The target was an HMA domain-containing protein from Peptoniphilaceae.

Target sequence: MKVKYKVESDDLCPNCAAKIEEAVKKIDGVNDANLSFLTLKLKMELADGANEDAIFDEANRLADKLEPGTVLVR

Starting nanobody, numbered sequentially rather than by an antibody scheme: EVQLVESGGGLVQPGGSLTLSCAASGFTGTFYVMAWYRQAPGKKRELVAEIGYDGLETYMKSVKGRFTISRDNAKNSVYLQMNSLRAEDTAVYYCAAEGAYDRRAYWGQGTLVTVSS

This is the structural model for those sequences.
Amino acid sequence: MKVKYKVESDDLCPNCAAKIEEAVKKIDGVNDANLSFLTLKLKMELADGANEDAIFDEANRLADKLEPGTVLVR
Amino acid sequence: EVQLVESGGGLVQPGGSLTLSCAASGFTGTFYVMAWYRQAPGKKRELVAEIGYDGLETYMKSVKGRFTISRDNAKNSVYLQMNSLRAEDTAVYYCAAEGAYDRRAYWGQGTLVTVSS
């Protein structure tokens, strides 16, 4: 299952985007993830039966933890 | 040297159609995403449409259903089919791409689209 979220940030650098992308890939139920610093979109491939709401909340927490002020929006 | 070159802009009447093309040269890798942006005079540049290497398309709200983005990965090219054009679509349109491995953004020089009677 593919999902996509907008990324809101004042200044998301390529290395910052890479760190968030790698952290999101480690969330249970996430098979793959790509965060574009150009278009400010986070794409994820979720496992069948994954809890999208829980994954979104954790990804949002990780984004702000790794780059304060970064917010994911559905 | 990597270059993105837009073509297909011009003057068209409201309700008309245009096809924009953008070809990348000097790039030997893969683009994660290719996109079209536009900027009208006095406005901020805005993302119009994007297409990922996996084929996933995203559009800004005001163009959805009227514009179609596509890409040809073999040619490192991206296209924007613009239908049912409105005066509000008047802008300079820019091609952009993000490299998969080099983590860099590439921009074209822009092509002007004018929608007017």

Every structure and change in binding described here was predicted by computation, and none was measured.

E98Y, in the binder's CDR3, gave a large predicted loss against the starting design. The glutamate had hydrogen-bonded to target S36 and to the backbone of target F37 and L38, while packing against all three. With tyrosine, the complex could not be modelled reliably. A carboxylate can accept several hydrogen bonds from a loop at once, which a bulky phenol probably could not reproduce. The starting design remained the incumbent.

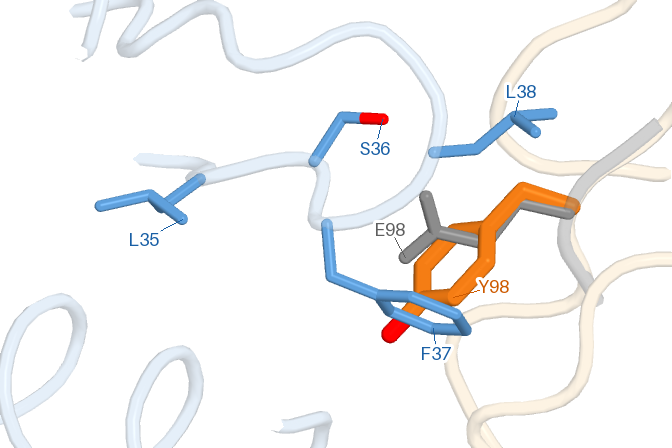
E98Y overlaid on the incumbent's pose, with the old side chain in gray, the new one in orange and target L35, S36, F37 and L38 in blue. In every panel, a dashed line is a polar contact in that particular model; only those that persist from model to model count as bonds in the text.

The CDR3 edit A105L was inferior by the score and was dropped. Alanine had rested against target F37, whereas the leucine design had no dependable pose. Both side chains are hydrophobic, so the likelier problem was a lack of room beside the aromatic ring.

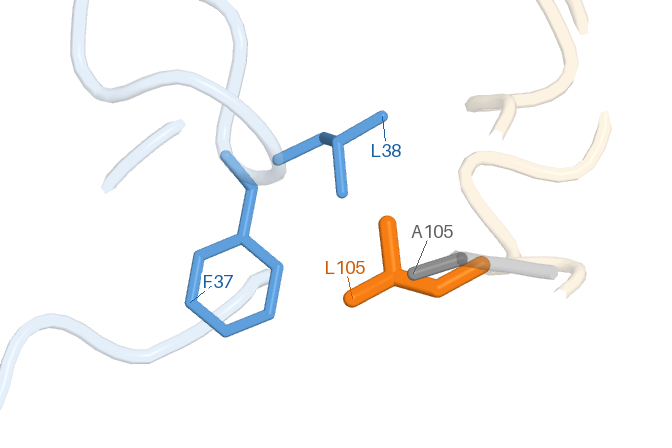
A105L, shown with target F37 and L38.

A35T, in CDR1, brought a predicted loss and was not kept. Binder A35 had only grazed target T39, and no trustworthy complex emerged with threonine. So faint a contact explained little, although a branched side chain may have fitted poorly where a methyl group had sat.

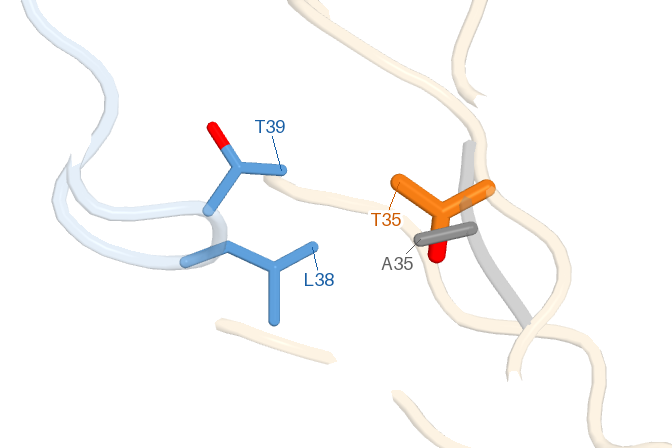
A35T, with target L38 and T39.

With E98Q in CDR3, the design was far inferior by the score, and the incumbent stood. Glutamate's hydrogen bonds to the target's S36 to L38 stretch gave way to an uncertain pose. Glutamine has nearly the same shape, but is neutral and replaces one accepting oxygen with a donor group. This suggested that the site depended on the carboxylate itself.

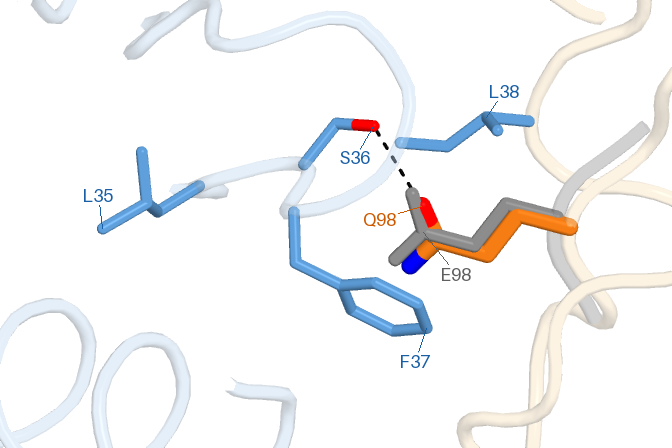
E98Q alongside target L35, S36, F37 and L38.

Y32K, in CDR1, produced a large predicted gain. Tyrosine had made only a glancing contact with target N34. Lysine formed a salt bridge with E21 on a target helix and a hydrogen bond to the backbone of L35 on a target strand, while binder R103 gave up its own bridge to E21. A flexible chain ending in a positive charge seemed well suited to reaching both an acid and a backbone carbonyl, apparently outweighing the lost bridge. The Y32K design became the incumbent.

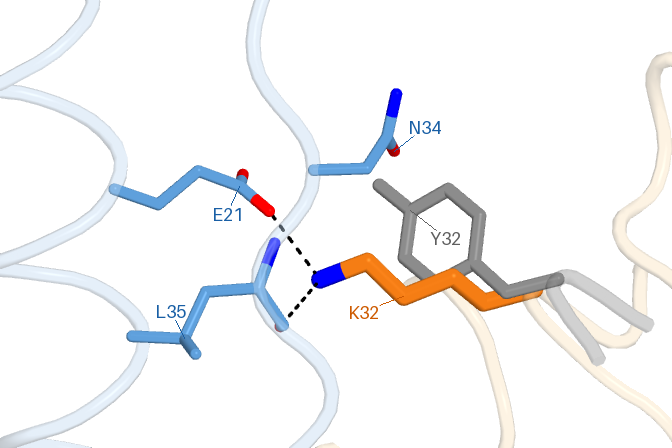
Y32K, with target E21, N34 and L35.

Adding A35N in CDR1 made the design far inferior to the new incumbent by the score, so it was discarded. Alanine had again lain at the edge of contact with target T39, and the asparagine design could not be placed with confidence. As with threonine, added bulk or polarity was a plausible cause.

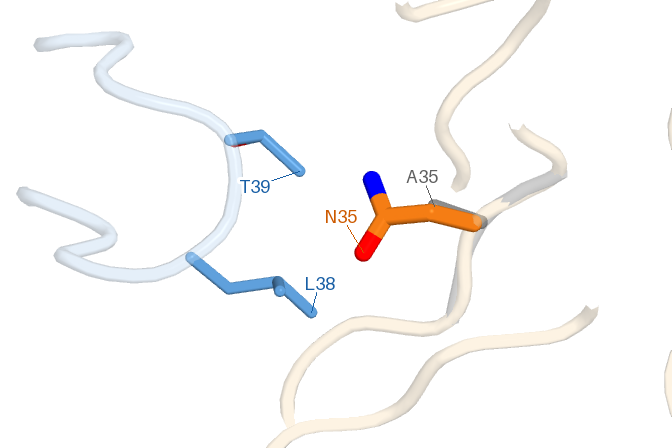
A35N overlaid on the incumbent's pose, with target L38 and T39.

A large predicted loss followed the CDR3 edit E98I, which was rejected. Glutamate had supplied both packing and hydrogen bonds at target S36, F37 and L38, and isoleucine yielded no reliable pose. Its side chain can pack but cannot hydrogen-bond, so hydrophobic contact alone appeared insufficient, even beside two hydrophobic target residues.

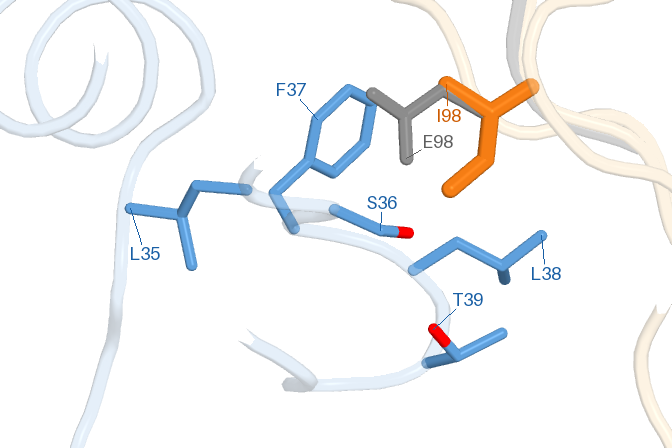
E98I superposed on the incumbent's pose, with target L35 through T39.

E50R, in CDR2, was far inferior by the score and was set aside. Binder E50 had packed against target T39, hydrogen-bonded to it, and formed salt bridges with target K41 and K43. The arginine design had no credible placement. Reversing the charge next to two lysines probably turned attraction into repulsion.

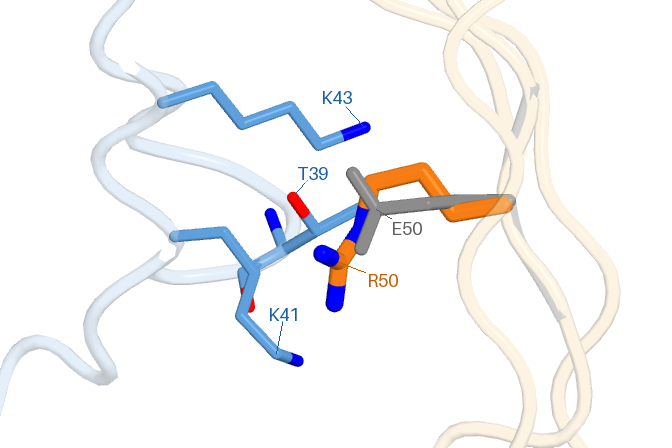
E50R laid onto the incumbent's pose, with target T39, K41 and K43.

At the same position, E50Y gave a large predicted loss, leaving the incumbent unchanged. No dependable model showed what replaced glutamate's contacts. Tyrosine could in principle hydrogen-bond to target T39, but had no charge to offer target K41 or K43. Merely avoiding a positive charge therefore seemed not to be enough.

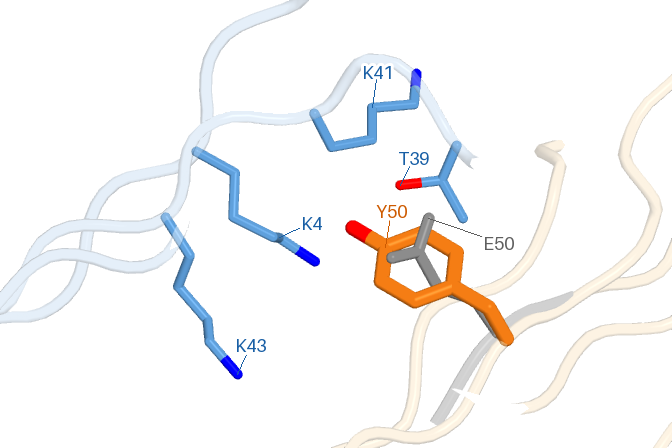
E50Y, shown with target K4, T39, K41 and K43.

The design carrying T58R in CDR2 was far inferior by the score and went no further. In the incumbent, threonine had only brushed target K4, K41 and K43, and with arginine the pose became uncertain. There was little contact to lose, so the likelier cost was bringing a long, positive side chain toward three lysines.

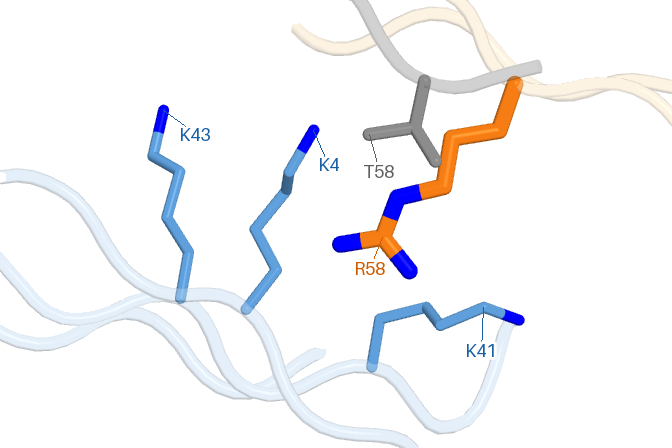
T58R, with target K4, K41 and K43.

A35H, in CDR1, resulted in a large predicted loss and was dropped. Alanine's marginal contact with target T39 was exchanged for a complex that could not be modelled confidently. Histidine, like threonine and asparagine, is larger and more polar than alanine. Any of them might have crowded the target loop or disturbed the nanobody's own packing, and the contacts did not distinguish these possibilities.

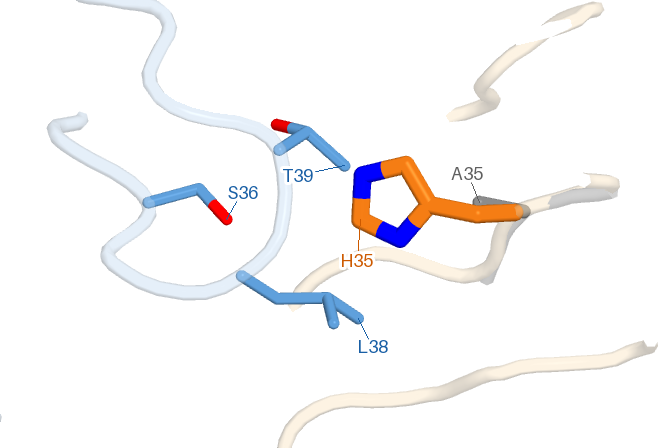
A35H overlaid on the incumbent's pose, with target S36, L38 and T39.

E98Q, now made on the Y32K background, was far inferior by the score and was not retained. The CDR3 glutamate had still held target S36 and the backbone of target F37 and L38, and glutamine again left no reliable pose. The contacts added by binder K32 apparently could not make up for the missing carboxylate.

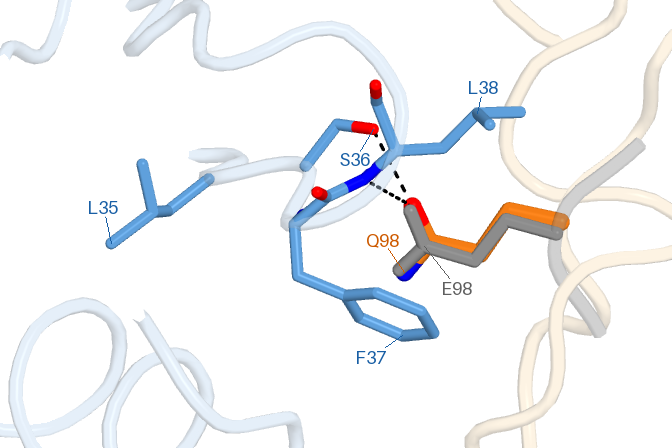
E98Q, with target L35, S36, F37 and L38.

The CDR3 edit E98K led to a large predicted loss, and the incumbent held. The lysine design could not be positioned convincingly. Where glutamate had presumably accepted hydrogen bonds from the backbone amides of target F37 and L38, lysine's side chain could only donate them.

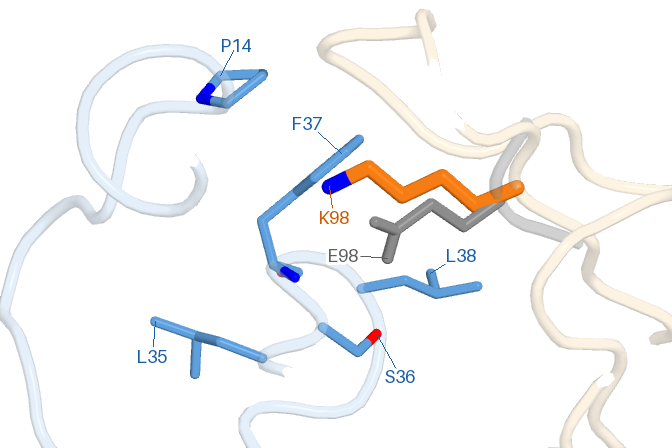
E98K superposed on the incumbent's pose, with target P14 and L35 through L38.

E57S, in CDR2, was superior by the score. Glutamate had scarcely reached target K4, whereas serine hydrogen-bonded to it through the binder's backbone. Relative to the incumbent, binder L56 gained packing against target K2 and K4, and binder D54 gained a salt bridge with K2, although binder E50 lost its bridge to target K41. Because the new bond came from the main chain, the small side chain probably helped indirectly, by letting CDR2 settle against the target's strands. Y32K+E57S became the incumbent.

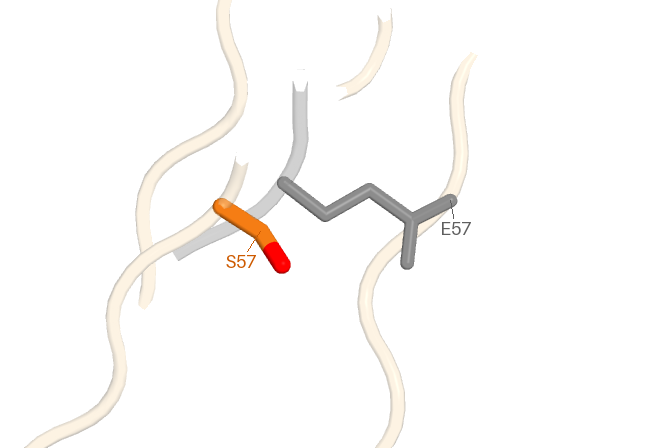
E57S, with no target residue near enough to be drawn.

G52Q, also in CDR2, gave a predicted loss and was not carried forward. Glycine had made minimal contact with target K43, while glutamine packed against both K43 and target N34. Binder K32 also gained packing on N34, and binder T58 a hydrogen bond to K43. However, binder V33 lost its packing on target T39, binder D54 its bridge to target K2, and binder L56 its backbone hydrogen bond to K43. Filling the space seemed to displace more valuable contacts than it created.

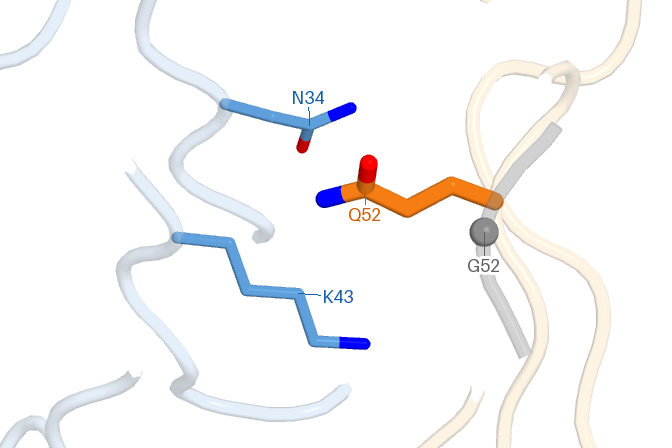
G52Q, shown with target N34 and K43.

By the score, the CDR2 edit S57T was inferior, so serine stayed. Threonine preserved the backbone hydrogen bond to target K4, but binder D54 lost its bridge to target K2 and binder T58 no longer packed on K4. One extra methyl group may have been enough to shift its neighbours.

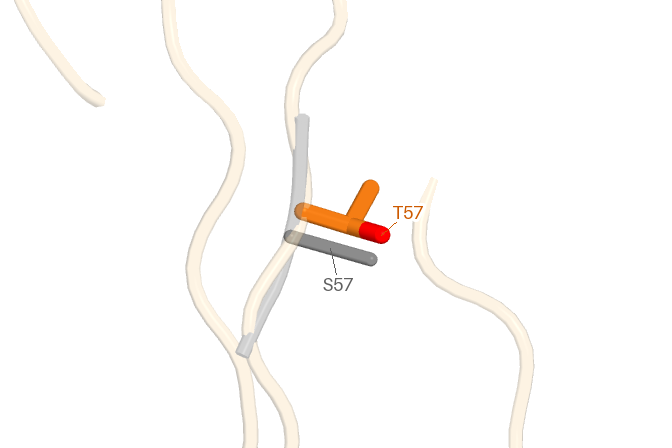
S57T, with no target residue within drawing distance.

S57F brought a predicted loss and was likewise discarded. The backbone hydrogen bond to target K4 survived again, and binder K32 gained packing on target N34. Lost were the bridge from binder D54 to target K2 and the packing of binder L56 on K4. Taken with glutamate and threonine, this suggested that side chains larger than serine seated CDR2 less well.

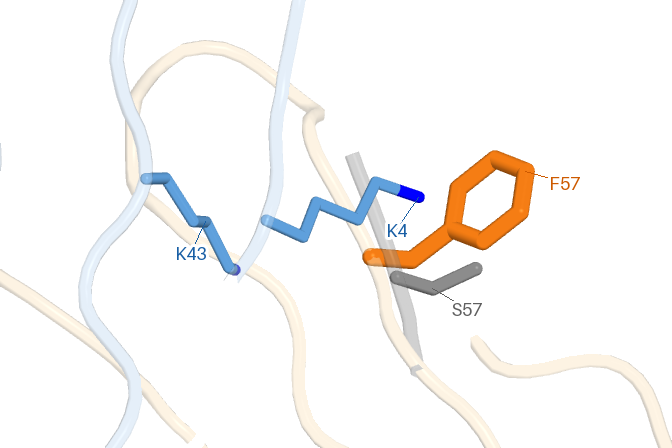
S57F, with target K4 and K43.

E98Y, made in CDR3 of the Y32K+E57S incumbent, was far inferior by the score and was rejected. Glutamate's hydrogen bonds and packing at target S36, F37 and L38 again gave way to an unreliable pose. The changes in CDR1 and CDR2 did not appear to have made this anchor dispensable.

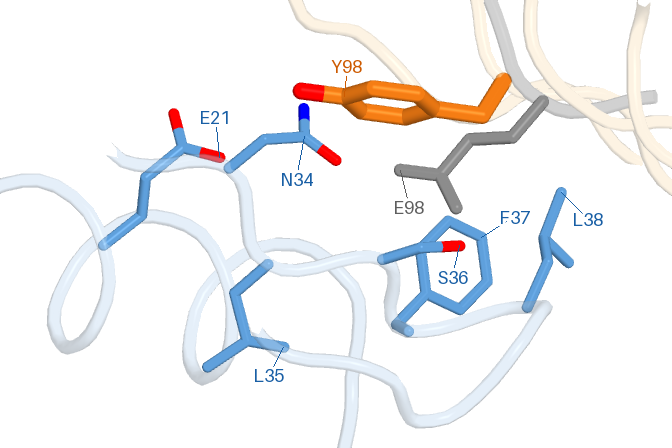
E98Y, shown with target E21 and N34 through L38.

E50W, in CDR2, caused a large predicted loss and was not kept. In this incumbent, glutamate had hydrogen-bonded to target T39, packed against target T39 and K41, and formed a salt bridge with target K43. Tryptophan gave no trustworthy complex. Like arginine and tyrosine, it removed the negative charge and added bulk, and either change could have been responsible.

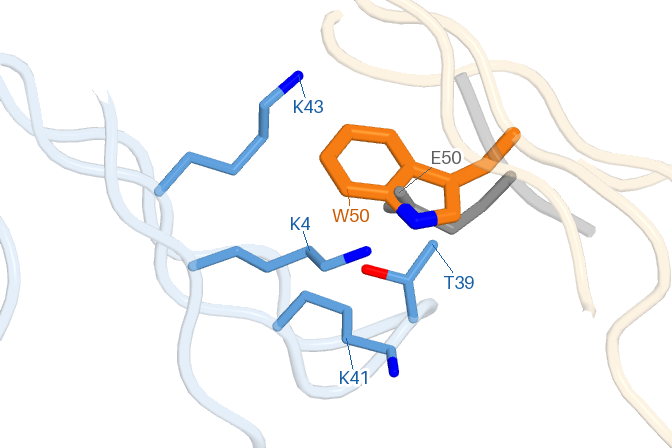
E50W, with target K4, T39, K41 and K43.

The best design overall was Y32K+E57S, which was far superior to the start by the score and had a confidently predicted interface.

Final sequence: EVQLVESGGGLVQPGGSLTLSCAASGFTGTFKVMAWYRQAPGKKRELVAEIGYDGLSTYMKSVKGRFTISRDNAKNSVYLQMNSLRAEDTAVYYCAAEGAYDRRAYWGQGTLVTVSS

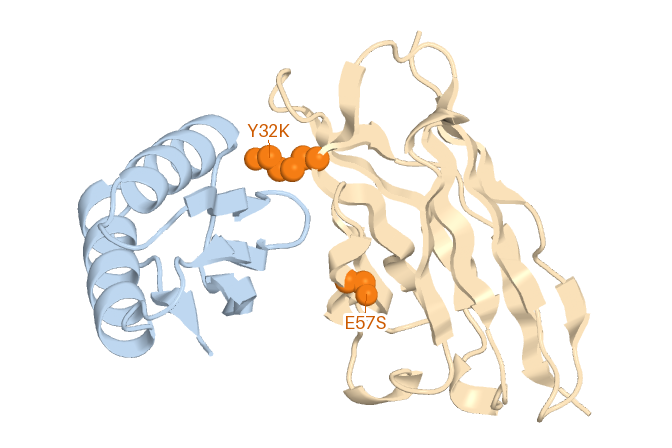
The whole final complex, with the target in pale blue, the binder in pale orange and the side chains changed by Y32K+E57S as orange spheres.

The predictions favored a binder that gripped the target's F37 to T39 loop with both hydrogen bonds and packing. Binder E98 held target S36 and the loop backbone, and neither glutamine, isoleucine, lysine nor tyrosine could replace it. Binder E50 linked target T39 to the nearby target lysines and was preferred over larger aromatic or positive residues. Around these two acids, binder Y37, A96 and W107 packed on target L38, with Y37 also bonding to its backbone, and binder V33 and L47 packed on target T39, although none of these five was varied.

On either side of that loop, the predictions favored lysine at binder position 32, reaching target E21 and the L35 backbone, and a small serine at binder position 57, with binder D54, L56 and T58 lying against the patch formed by target K2, K4 and K43. They also favored keeping binder A35, G52 and A105 small. They argued against removing either anchoring carboxylate, placing arginine opposite the target's lysines, or enlarging a residue simply because it made little contact.